# Substitutions in a minibinder against Mobile mystery protein A

The target is the bacterial Mobile mystery protein A.

Target sequence: MTAIFSHTGRKRLDSKLAEFRPVSRFASPPKGWIRAIRDALGMSGTQLGRRLGMTPQGVQALEQSERHGTIKLETLRRTAEAMDCVLVYALVPRTSLEQMIEERARALALDTLGRVSHSMALEDQEVDRGLEERIEAFVAAGIRERDLWDKP

Starting binder sequence: MTEIEMSEMVDILSALVKAAGSFEEAVRATRKVASYEMVLYYFQGWVDLYRAQGDKEKLAAYQEMKAILEASH

In silico complex, binder last:
């Protein structure tokens, strides 16, 4: 697959994000990071609560909110800092940024050229071999990067 | 109750509150499975968290459920 709409920032970001693969290495602990870290430190919910200005009940709700993904990022950051930790997070593409761009461009080209090819040309098997070349030529000549995300 | 058992109970109570169609039903549903003291601890925990996060809508909702619980005791 050729790189479509070459972009050095995209390539650099994909290279950096490759360090997070496989993403399963960074799965949250079963009870969440807050509970895992405070247990490893020997810190009770009451003791963490004092550092945060919360009751132990508030720490229970805090830990539940992390597990359910409803916690505010600021609150999670403050909690990490209360335990002398640093919050780190990332958004990692399921494939890569480059592959996502290529797949969008191909999908757009196929939507357009596939309808044309479907109406004109499936009487002969050799025309199907030319379709991939026509998709690549259409992408090279006509699709703007800004058009890739105009449709769902 | 241990911290582990407390976490499991909190999850159950949250599921009941999420499923309820009103604040009164949430209070009734949680009280069917947990003591007054446990349900009070539960609502107080969320009040504390939503206050800390500045979530006015959620704070008001949990304060009202806490008040309904207290009025029924």
């Amino acid at each position: 697959m050729t790189a479509i709409f070459s972009h050095t920032g995209r390539k650099r970001l994909d290279s950096k994000l490759a360090e997070f693969r496989p993403v399963s290495r960074f799965a949250s602990p079963p009870k969440g990071w807050i509970r895992a870290i405070r247990d490893a430190l020997g810190m009770s919910g009451t003791q963490l609560g004092r550092r945060l200005g919360m009751t132990p009940q508030g720490v229970q709700a805090l830990e539940q909110s992390e597990r359910h993904g409803t916690i505010k990022l600021e609150t999670l950051r403050r909690t990490a800092e209360a335990m002398d930790c640093v919050l780190v997070y990332a958004l990692v593409p399921r494939t890569s940024l480059e592959q996502m761009i290529e797949e969008r461009a191909r999908a757009l080209a196929l939507d357009t050229l596939g309808r044309v090819s479907h109406s004109m040309a499936l009487e002969d098997q050799e025309v199907d071999r030319g379709l991939e070349e026509r998709i690549e030529a259409f992408v090279a000549a006509g699709i703007r990067e800004r058009d890739l995300w105009d449709k769902p | 109750m241990t911290e582990i058992e407390m976490s499991e109970m909190v999850d159950i109570l949250s599921a009941l509150v999420k499923a309820a169609g009103s604040f009164e039903e949430a209070v009734r549903a949680t009280r069917k499975v947990a003591s007054y003291e446990m349900v009070l601890y539960y609502f107080q925990g969320w009040v504390d968290l939503y206050r800390a996060q500045g979530d006015k809508e959620k704070l008001a909702a949990y304060q009202e459920m806490k008040a309904i619980l207290e009025a029924s005791h």

All structures and outcomes here are computed rather than measured, with each effect judged by comparing predicted interfaces.

## Around the target's Met54 and Thr55

Problem 1. Binder Asp48, on helix 3, hydrogen-bonds to target Thr55. How does binding shift, if at all, with asparagine in place of Asp48?

Solution. Predicted binding shifts downward, and the starting design remains the incumbent. The variant cannot be placed reliably on the target. A neutral amide may accept the hydrogen bond less well than a carboxylate does.

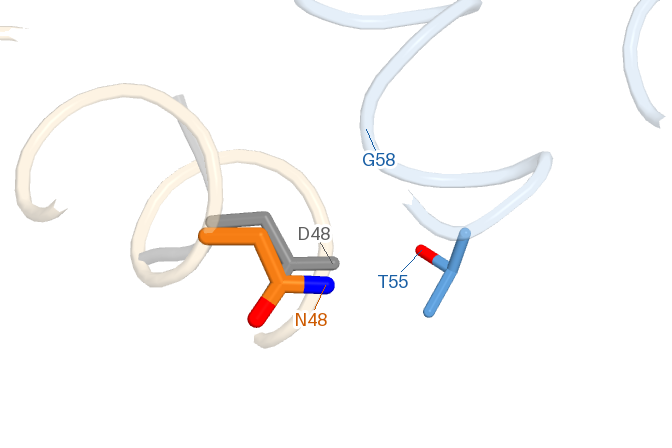
Asparagine in place of binder Asp48, overlaid on the earlier pose, with the old side chain gray, the new one orange, and target Thr55 and Gly58 blue. These views use one predicted model apiece and draw its polar contacts as dashes; the text follows the consensus of the predictions, so the two can differ.

Problem 2. Binder Ala52 only grazes target Met54 and Arg78. Is methionine in place of Ala52 affinity-enhancing, affinity-reducing or neutral?

Solution. Affinity-enhancing, by prediction, so Met52 joins the incumbent. It packs against target Met54, Thr75 and Arg78, with a backbone hydrogen bond to Arg78. Binder Asp48 also gains contact with target Met54 and a hydrogen bond to the Thr55 backbone. The longer, flexible side chain probably covers surface that alanine leaves exposed.

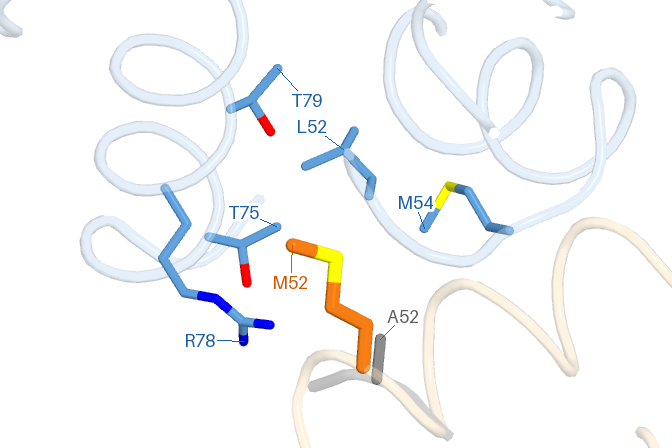
Methionine in place of binder Ala52, with target Met54, Thr75 and Arg78.

## Along binder helices 1 and 3

Problem 3. Binder Ser7, on helix 1, hydrogen-bonds to target Arg67. With glycine in place of Ser7, does binding go down?

Solution. No, it is predicted to stay about level, and the incumbent keeps serine. Gly7 scarcely reaches target Arg67. Elsewhere, binder Tyr41 gains packing against target Gln60, while binder Asp48 loses it against target Met54. The serine's hydrogen bond seems to contribute little.

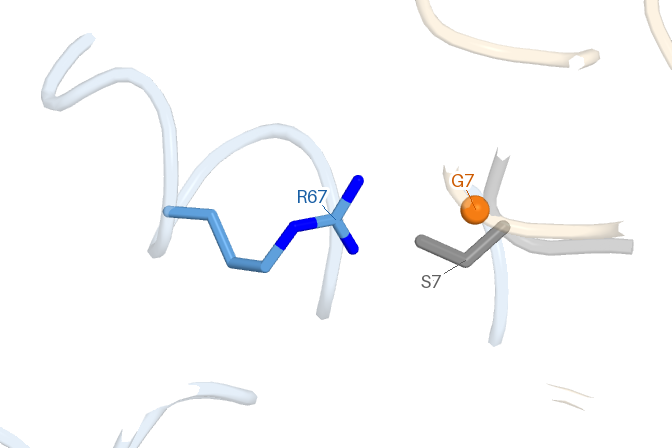
Glycine in place of binder Ser7, with target Arg67.

Problem 4. On helix 3, binder Gly45 brushes target Gln57, Gly58 and Ala61, while binder Leu49 rests on target Ala61 and Leu62. How do serine in place of Gly45 and tyrosine in place of Leu49 together change affinity?

Solution. They are predicted to lower it greatly, and neither is kept. No dependable bound arrangement emerges. Both add bulk facing a target helix, so crowding is plausible, but this round cannot separate their effects.

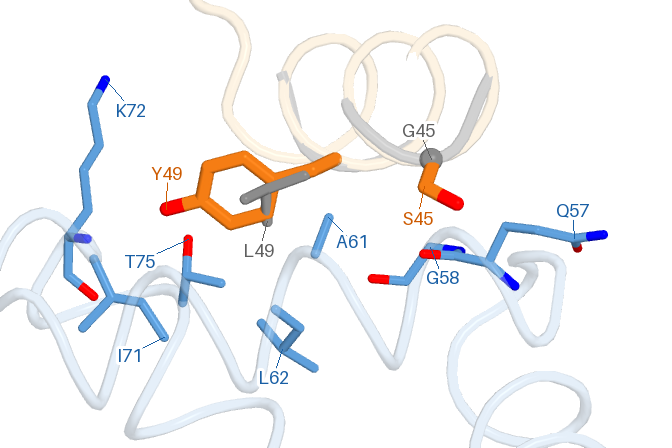
Serine in place of binder Gly45 and tyrosine in place of Leu49, overlaid on the earlier pose, with target Gln57, Gly58, Ala61 and Leu62.

Problem 5. Binder Glu3 packs and forms a salt bridge with target Arg35. Binder Asp11 forms a salt bridge with target Arg67 and hydrogen-bonds to Gln64 and His68. What are glutamine in place of Glu3 and serine in place of Asp11 likely to do to binding?

Solution. Diminish it, the prediction says, so both acids stay. Neither new residue holds a steady contact, and hydrogen bonds from binder Ser7 to target Arg67 and binder Gln53 to target Thr75 disappear. Lost charge pairing is the likely cause, though each substitution's share is unknown.

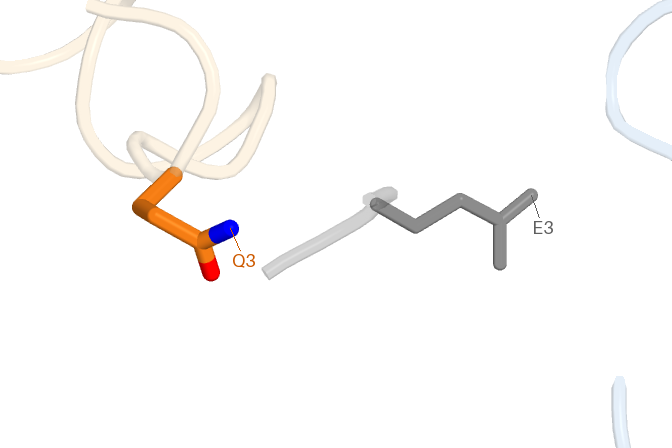
Glutamine in place of binder Glu3, with the old binder overlaid on the new pose and no target residue near enough to draw.

Problem 6. Binder Gly45 lies in light contact with target Gln57, Gly58 and Ala61. Is tyrosine in place of Gly45 favourable or unfavourable for binding?

Solution. Strongly unfavourable, as modelled, and glycine stays. The variant's position on the target becomes uncertain. Having no side chain, glycine probably lets the helices approach closely, leaving no room for a ring.

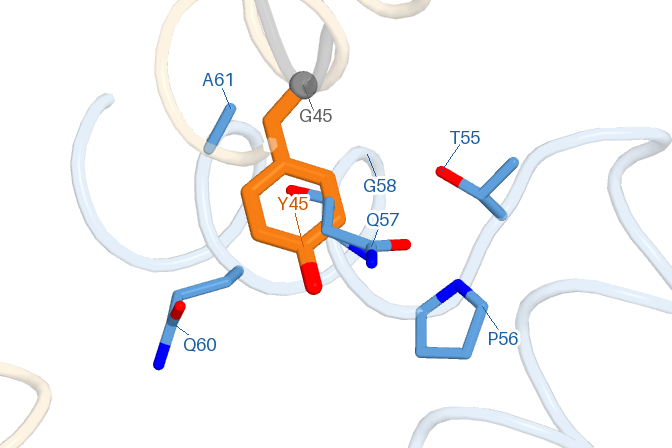
Tyrosine in place of binder Gly45, overlaid on the earlier pose, with target Gln57, Gly58 and Ala61.

Problem 7. Binder Ser7 hydrogen-bonds to target Arg67. Binder Asp48 lies against target Met54 and hydrogen-bonds to the side chain and backbone of Thr55. How does binding shift, if at all, with tryptophan in place of Ser7 and tyrosine in place of Asp48?

Solution. Computed binding shifts sharply downward, and the incumbent stands. There is no trustworthy pose to inspect. Losing the carboxylate at binder position 48 would fit round 1, but the bulky tryptophan may also contribute.

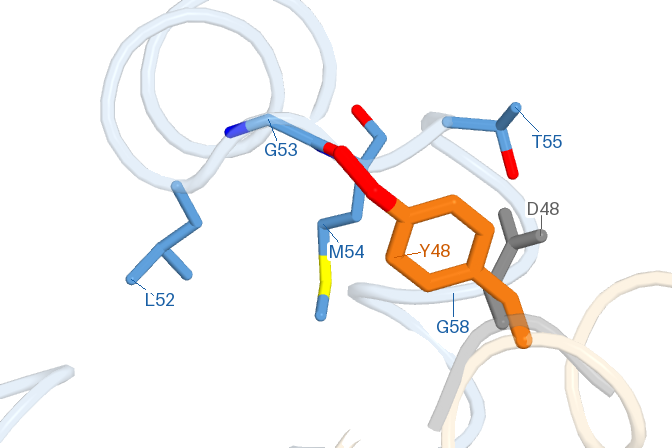
Tyrosine in place of binder Asp48, with target Met54, Thr55 and Gly58.

Problem 8. Binder Ile4 just reaches target Lys31. Is leucine in place of Ile4 affinity-enhancing, affinity-reducing or neutral?

Solution. About neutral in the prediction, and it is not adopted. Leu4 makes no lasting contact, and binder Met6 loses its packing against target Gln60. Neither nonpolar isomer seems to offer the nearby lysine much.

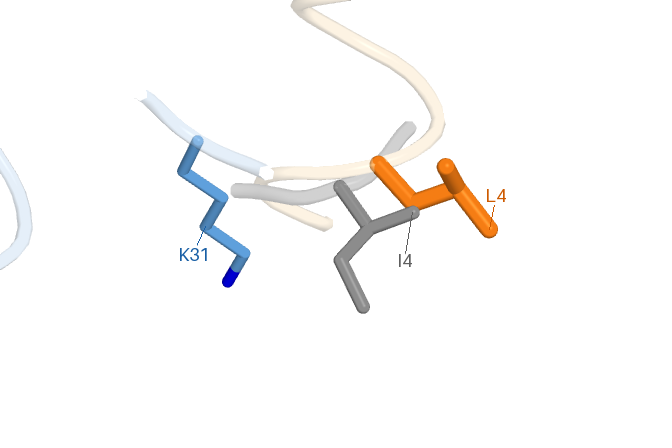
Leucine in place of binder Ile4, with target Lys31.

## Binder helix 3, positions 49 to 53

Problem 9. Binder Leu49 sits against target Ala61 and Leu62. With histidine in place of Leu49, does binding go down?

Solution. Yes, predicted binding falls steeply, so leucine stays. The variant finds no convincing placement. A rigid, polar ring probably matches these two aliphatic residues poorly.

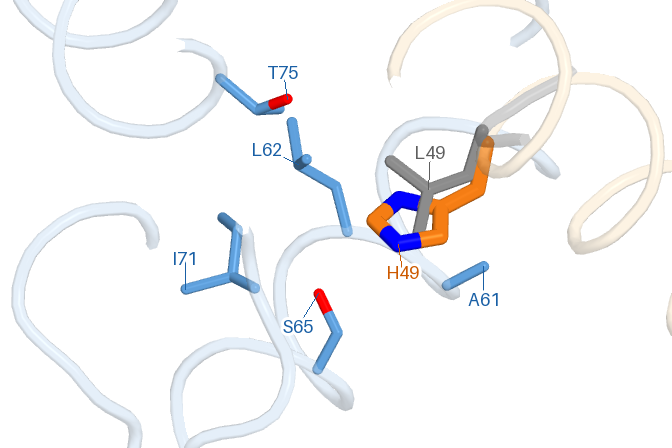
Histidine in place of binder Leu49, with target Ala61, Leu62 and Ser65.

Problem 10. Binder Leu49 reaches target Ala61 and Leu62 from within a helix. How does proline in place of Leu49 change affinity?

Solution. It is expected to lower it greatly and is set aside. The modelled complex is too uncertain to show contacts. Proline lacks both leucine's reach and a backbone amide hydrogen, so it may remove packing and distort helix 3.

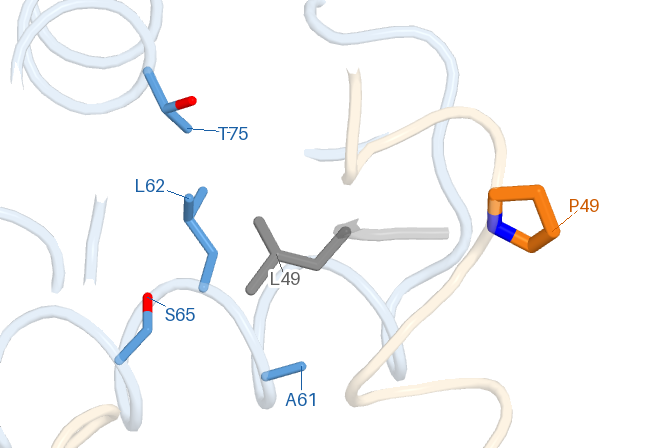
Proline in place of binder Leu49, overlaid on the earlier pose, with target Ala61 and Leu62.

Problem 11. Binder Met52 lies across target Met54, Thr75 and Arg78, with a backbone hydrogen bond to Arg78. What is glutamate in place of Met52 likely to do to binding?

Solution. It is predicted to diminish it, and methionine is retained. No reliable pose results. Although an acid could in principle pair with target Arg78, this round and round 2 suggest that the site prefers nonpolar coverage.

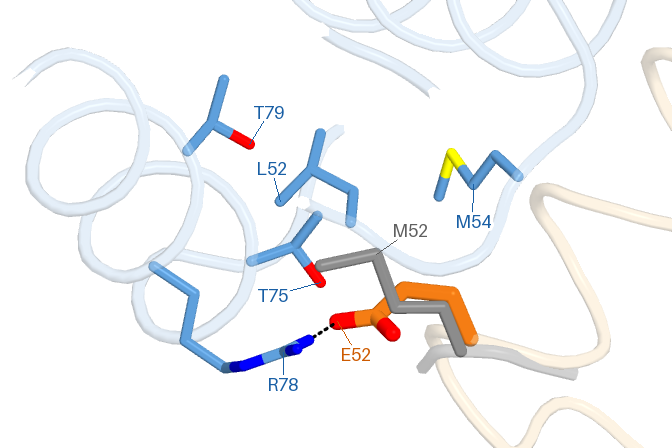
Glutamate in place of binder Met52, with target Met54, Thr75 and Arg78.

Problem 12. Binder Gln53 packs against target Lys72 and Thr75 and hydrogen-bonds to both. Is glutamate in place of Gln53 favourable or unfavourable for binding?

Solution. Favourable, as computed, and Glu53 enters the incumbent. It makes the same contacts, while binder Tyr41 gains packing against target Gln60. The local contacts do not explain the gain. General attraction to the positive target Lys72 may help, though no salt bridge appears.

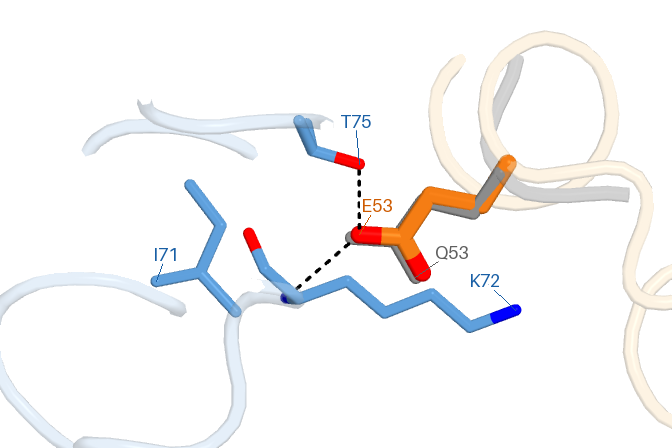
Glutamate in place of binder Gln53, with target Ile71, Lys72 and Thr75.

## Polar and nonpolar patches of the interface

Problem 13. Binder Glu3 now forms salt bridges with target Lys31 and Arg35. Binder Asp11 pairs with target Arg67 and hydrogen-bonds to Gln64 and His68. How does binding shift, if at all, with glutamine in place of Glu3 and isoleucine in place of Asp11?

Solution. Modelled binding shifts downward, leaving the incumbent unchanged. Gln3 merely skims target Arg35, as Ile11 does target His68. Binder Val10 and Ser14 lose hydrogen bonds to target Gln64, and binder Trp46 leaves target Ser65. As in round 5, losing the salt bridges probably loosens helix 1, but neither acid is tested alone.

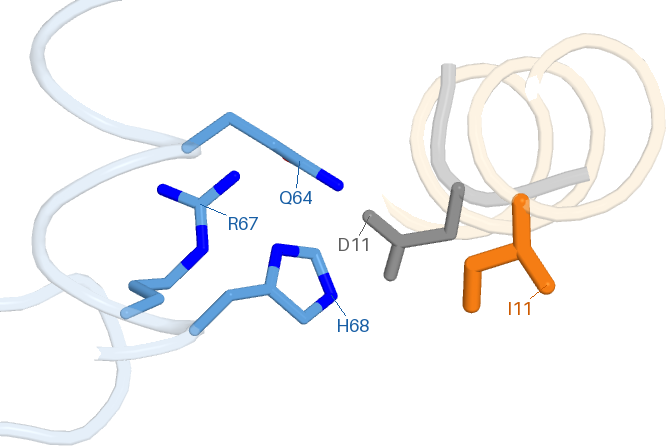
Isoleucine in place of binder Asp11, with target Gln64, Arg67 and His68.

Problem 14. Binder Leu49 contacts target Ala61 and Leu62. Is glutamine in place of Leu49 affinity-enhancing, affinity-reducing or neutral?

Solution. Affinity-reducing, by prediction, so leucine remains. Gln49 keeps both contacts and adds a hydrogen bond to target Ser65. However, binder Ser14 loses its bond to target Gln64, and binder Tyr41 and Trp46 lose packing against target Gln60 and Ala61, respectively. Flexible glutamine seems to fit better than a ring, but burying its amide may cost more than the new bond repays.

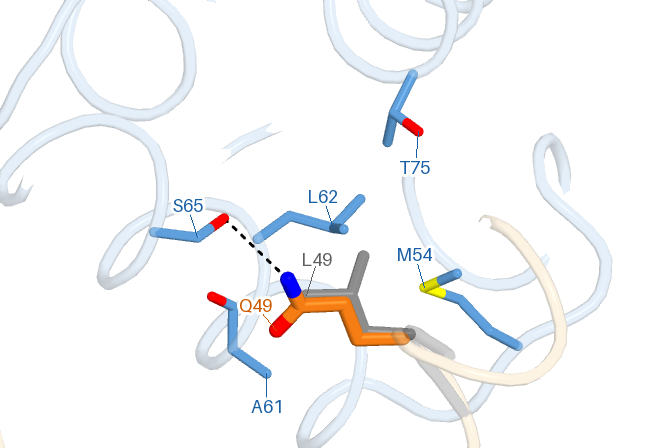
Glutamine in place of binder Leu49, with target Ala61, Leu62 and Ser65.

Problem 15. Binder Leu49 still rests on target Ala61 and Leu62. With tryptophan in place of Leu49, does binding go down?

Solution. Yes, it is predicted to drop a long way, and the incumbent holds. The variant has no well-defined position on the target. Tryptophan is probably too large, which suggests that shape matters here as well as hydrophobicity.

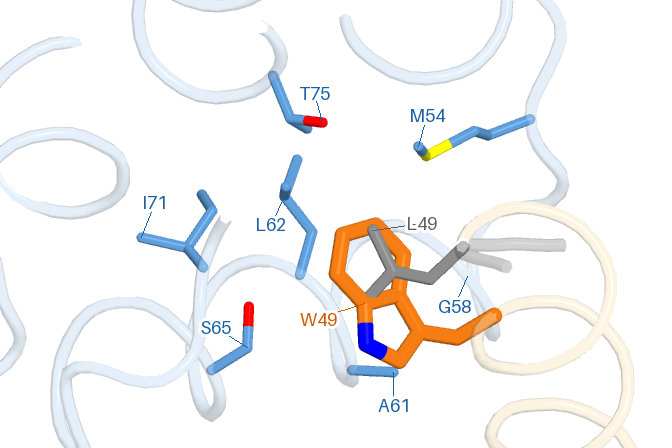
Tryptophan in place of binder Leu49, with target Ala61, Leu62 and Ile71.

## The margins of the interface

Problem 16. The binder's own Ala61, on helix 4, has no consistent target contact. How does leucine in place of this Ala61 change affinity?

Solution. Predicted affinity is about unchanged, and alanine is kept. Binder Leu61 makes no consistent contact either, which probably explains the result, although binder Glu53 loses its hydrogen bond to the target Lys72 backbone.

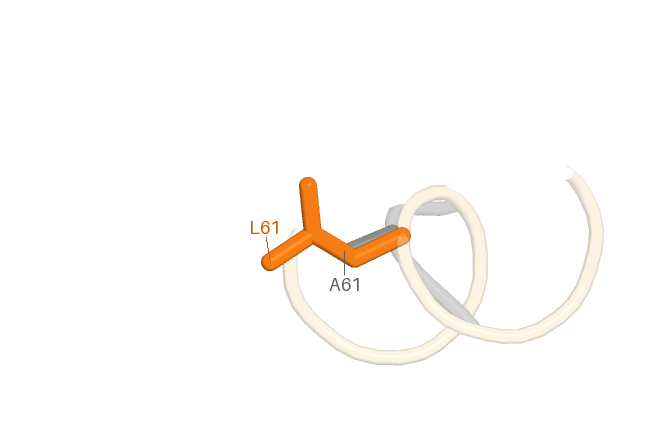
Leucine in place of binder Ala61, with no target residue near enough to draw.

Problem 17. In the present incumbent, binder Ile4 holds no steady target contact. What is aspartate in place of Ile4 likely to do to binding?

Solution. It is expected to enhance it, and Asp4 is carried forward. It forms salt bridges with target Lys31 and Arg35. Binder Glu3 gains a salt bridge with target Arg38 and hydrogen bonds to target Gln60 and the target Gly45 backbone. Binder Val10 and Asp11 lose hydrogen bonds to target Gln64 and His68, respectively. Since leucine made little difference here, complementary charge is the likely benefit.

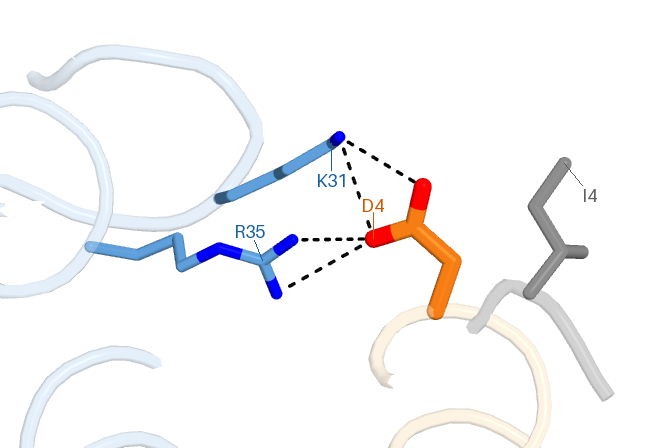
Aspartate in place of binder Ile4, with target Lys31 and Arg35.

## Around the target's Gln64

Problem 18. Binder Val10 leans on target Gln64, and binder Trp46 on target Ala61, Gln64 and Ser65. Are methionine in place of Val10 and phenylalanine in place of Trp46 together favourable or unfavourable for binding?

Solution. Favourable in the prediction, and both join the incumbent. Met10 packs against target Gln60 and Ala61, with a backbone hydrogen bond to Gln64, while Phe46 covers target Ala61 and Gln64. Binder Asp11 regains its bond to target His68, and binder Glu3 loses its bond to target Gly45. The smaller ring may make room for the longer methionine, but neither substitution can be credited alone.

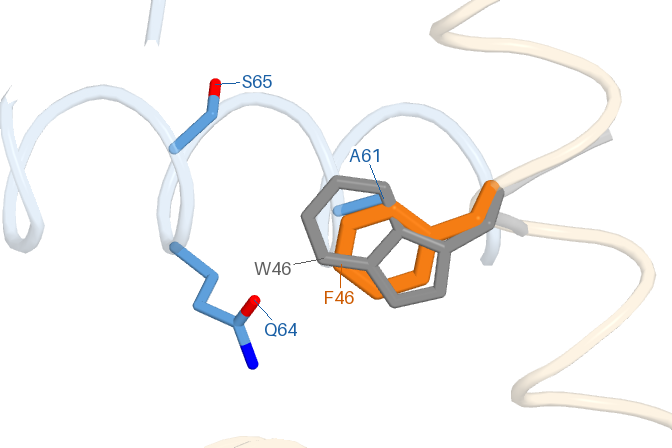
Phenylalanine in place of binder Trp46, with target Ala61, Gln64 and Ser65.

Problem 19. Binder Ser14 hydrogen-bonds to target Gln64. How does binding shift, if at all, with threonine in place of Ser14?

Solution. Predicted binding hardly shifts, and serine stays. Thr14 makes the same hydrogen bond, and its extra methyl group apparently adds little.

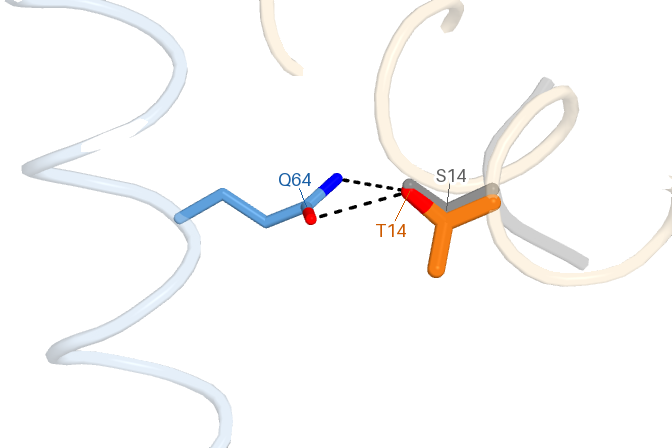
Threonine in place of binder Ser14, with target Gln64.

## The whole interface

The best design is the incumbent from round 18, which carries Asp4, Met10, Phe46, Met52 and Glu53 and is predicted to bind far better than the start.

Final binder sequence: MTEDEMSEMMDILSALVKAAGSFEEAVRATRKVASYEMVLYYFQGFVDLYRMEGDKEKLAAYQEMKAILEASH

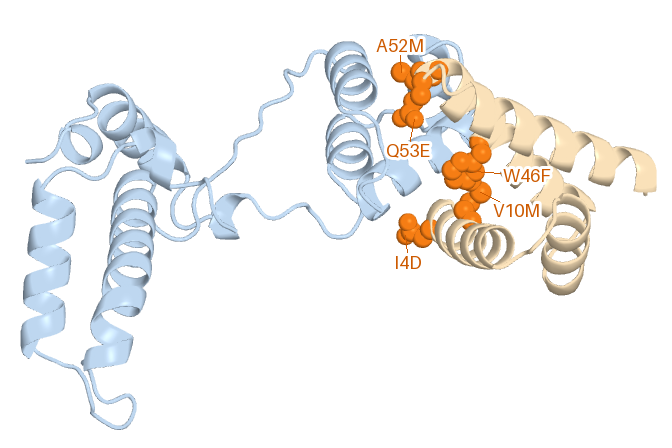
The final complex, with the target pale blue, the binder pale orange, and side chains that differ from the start as orange spheres.

On binder helix 1, the predictions favour acids at positions 3 and 4, facing target Lys31, Arg35 and Arg38, and at 11, facing target Arg67. They also favour binder Met10 together with Phe46 of helix 3, packed around target Ala61.

Elsewhere on binder helix 3, they favour glycine at 45, aspartate at 48 for target Thr55, and leucine at 49 for target Ala61 and Leu62. Binder position 52 does best with a long nonpolar side chain over target Met54, Thr75 and Arg78, and 53 with glutamate beside target Lys72.

The binder changes they count against are a bulky ring at 45, loss of the carboxylate at 48, a ring or polar side chain at 49, an acid at 52, and removing the charges at 3 and 11 together.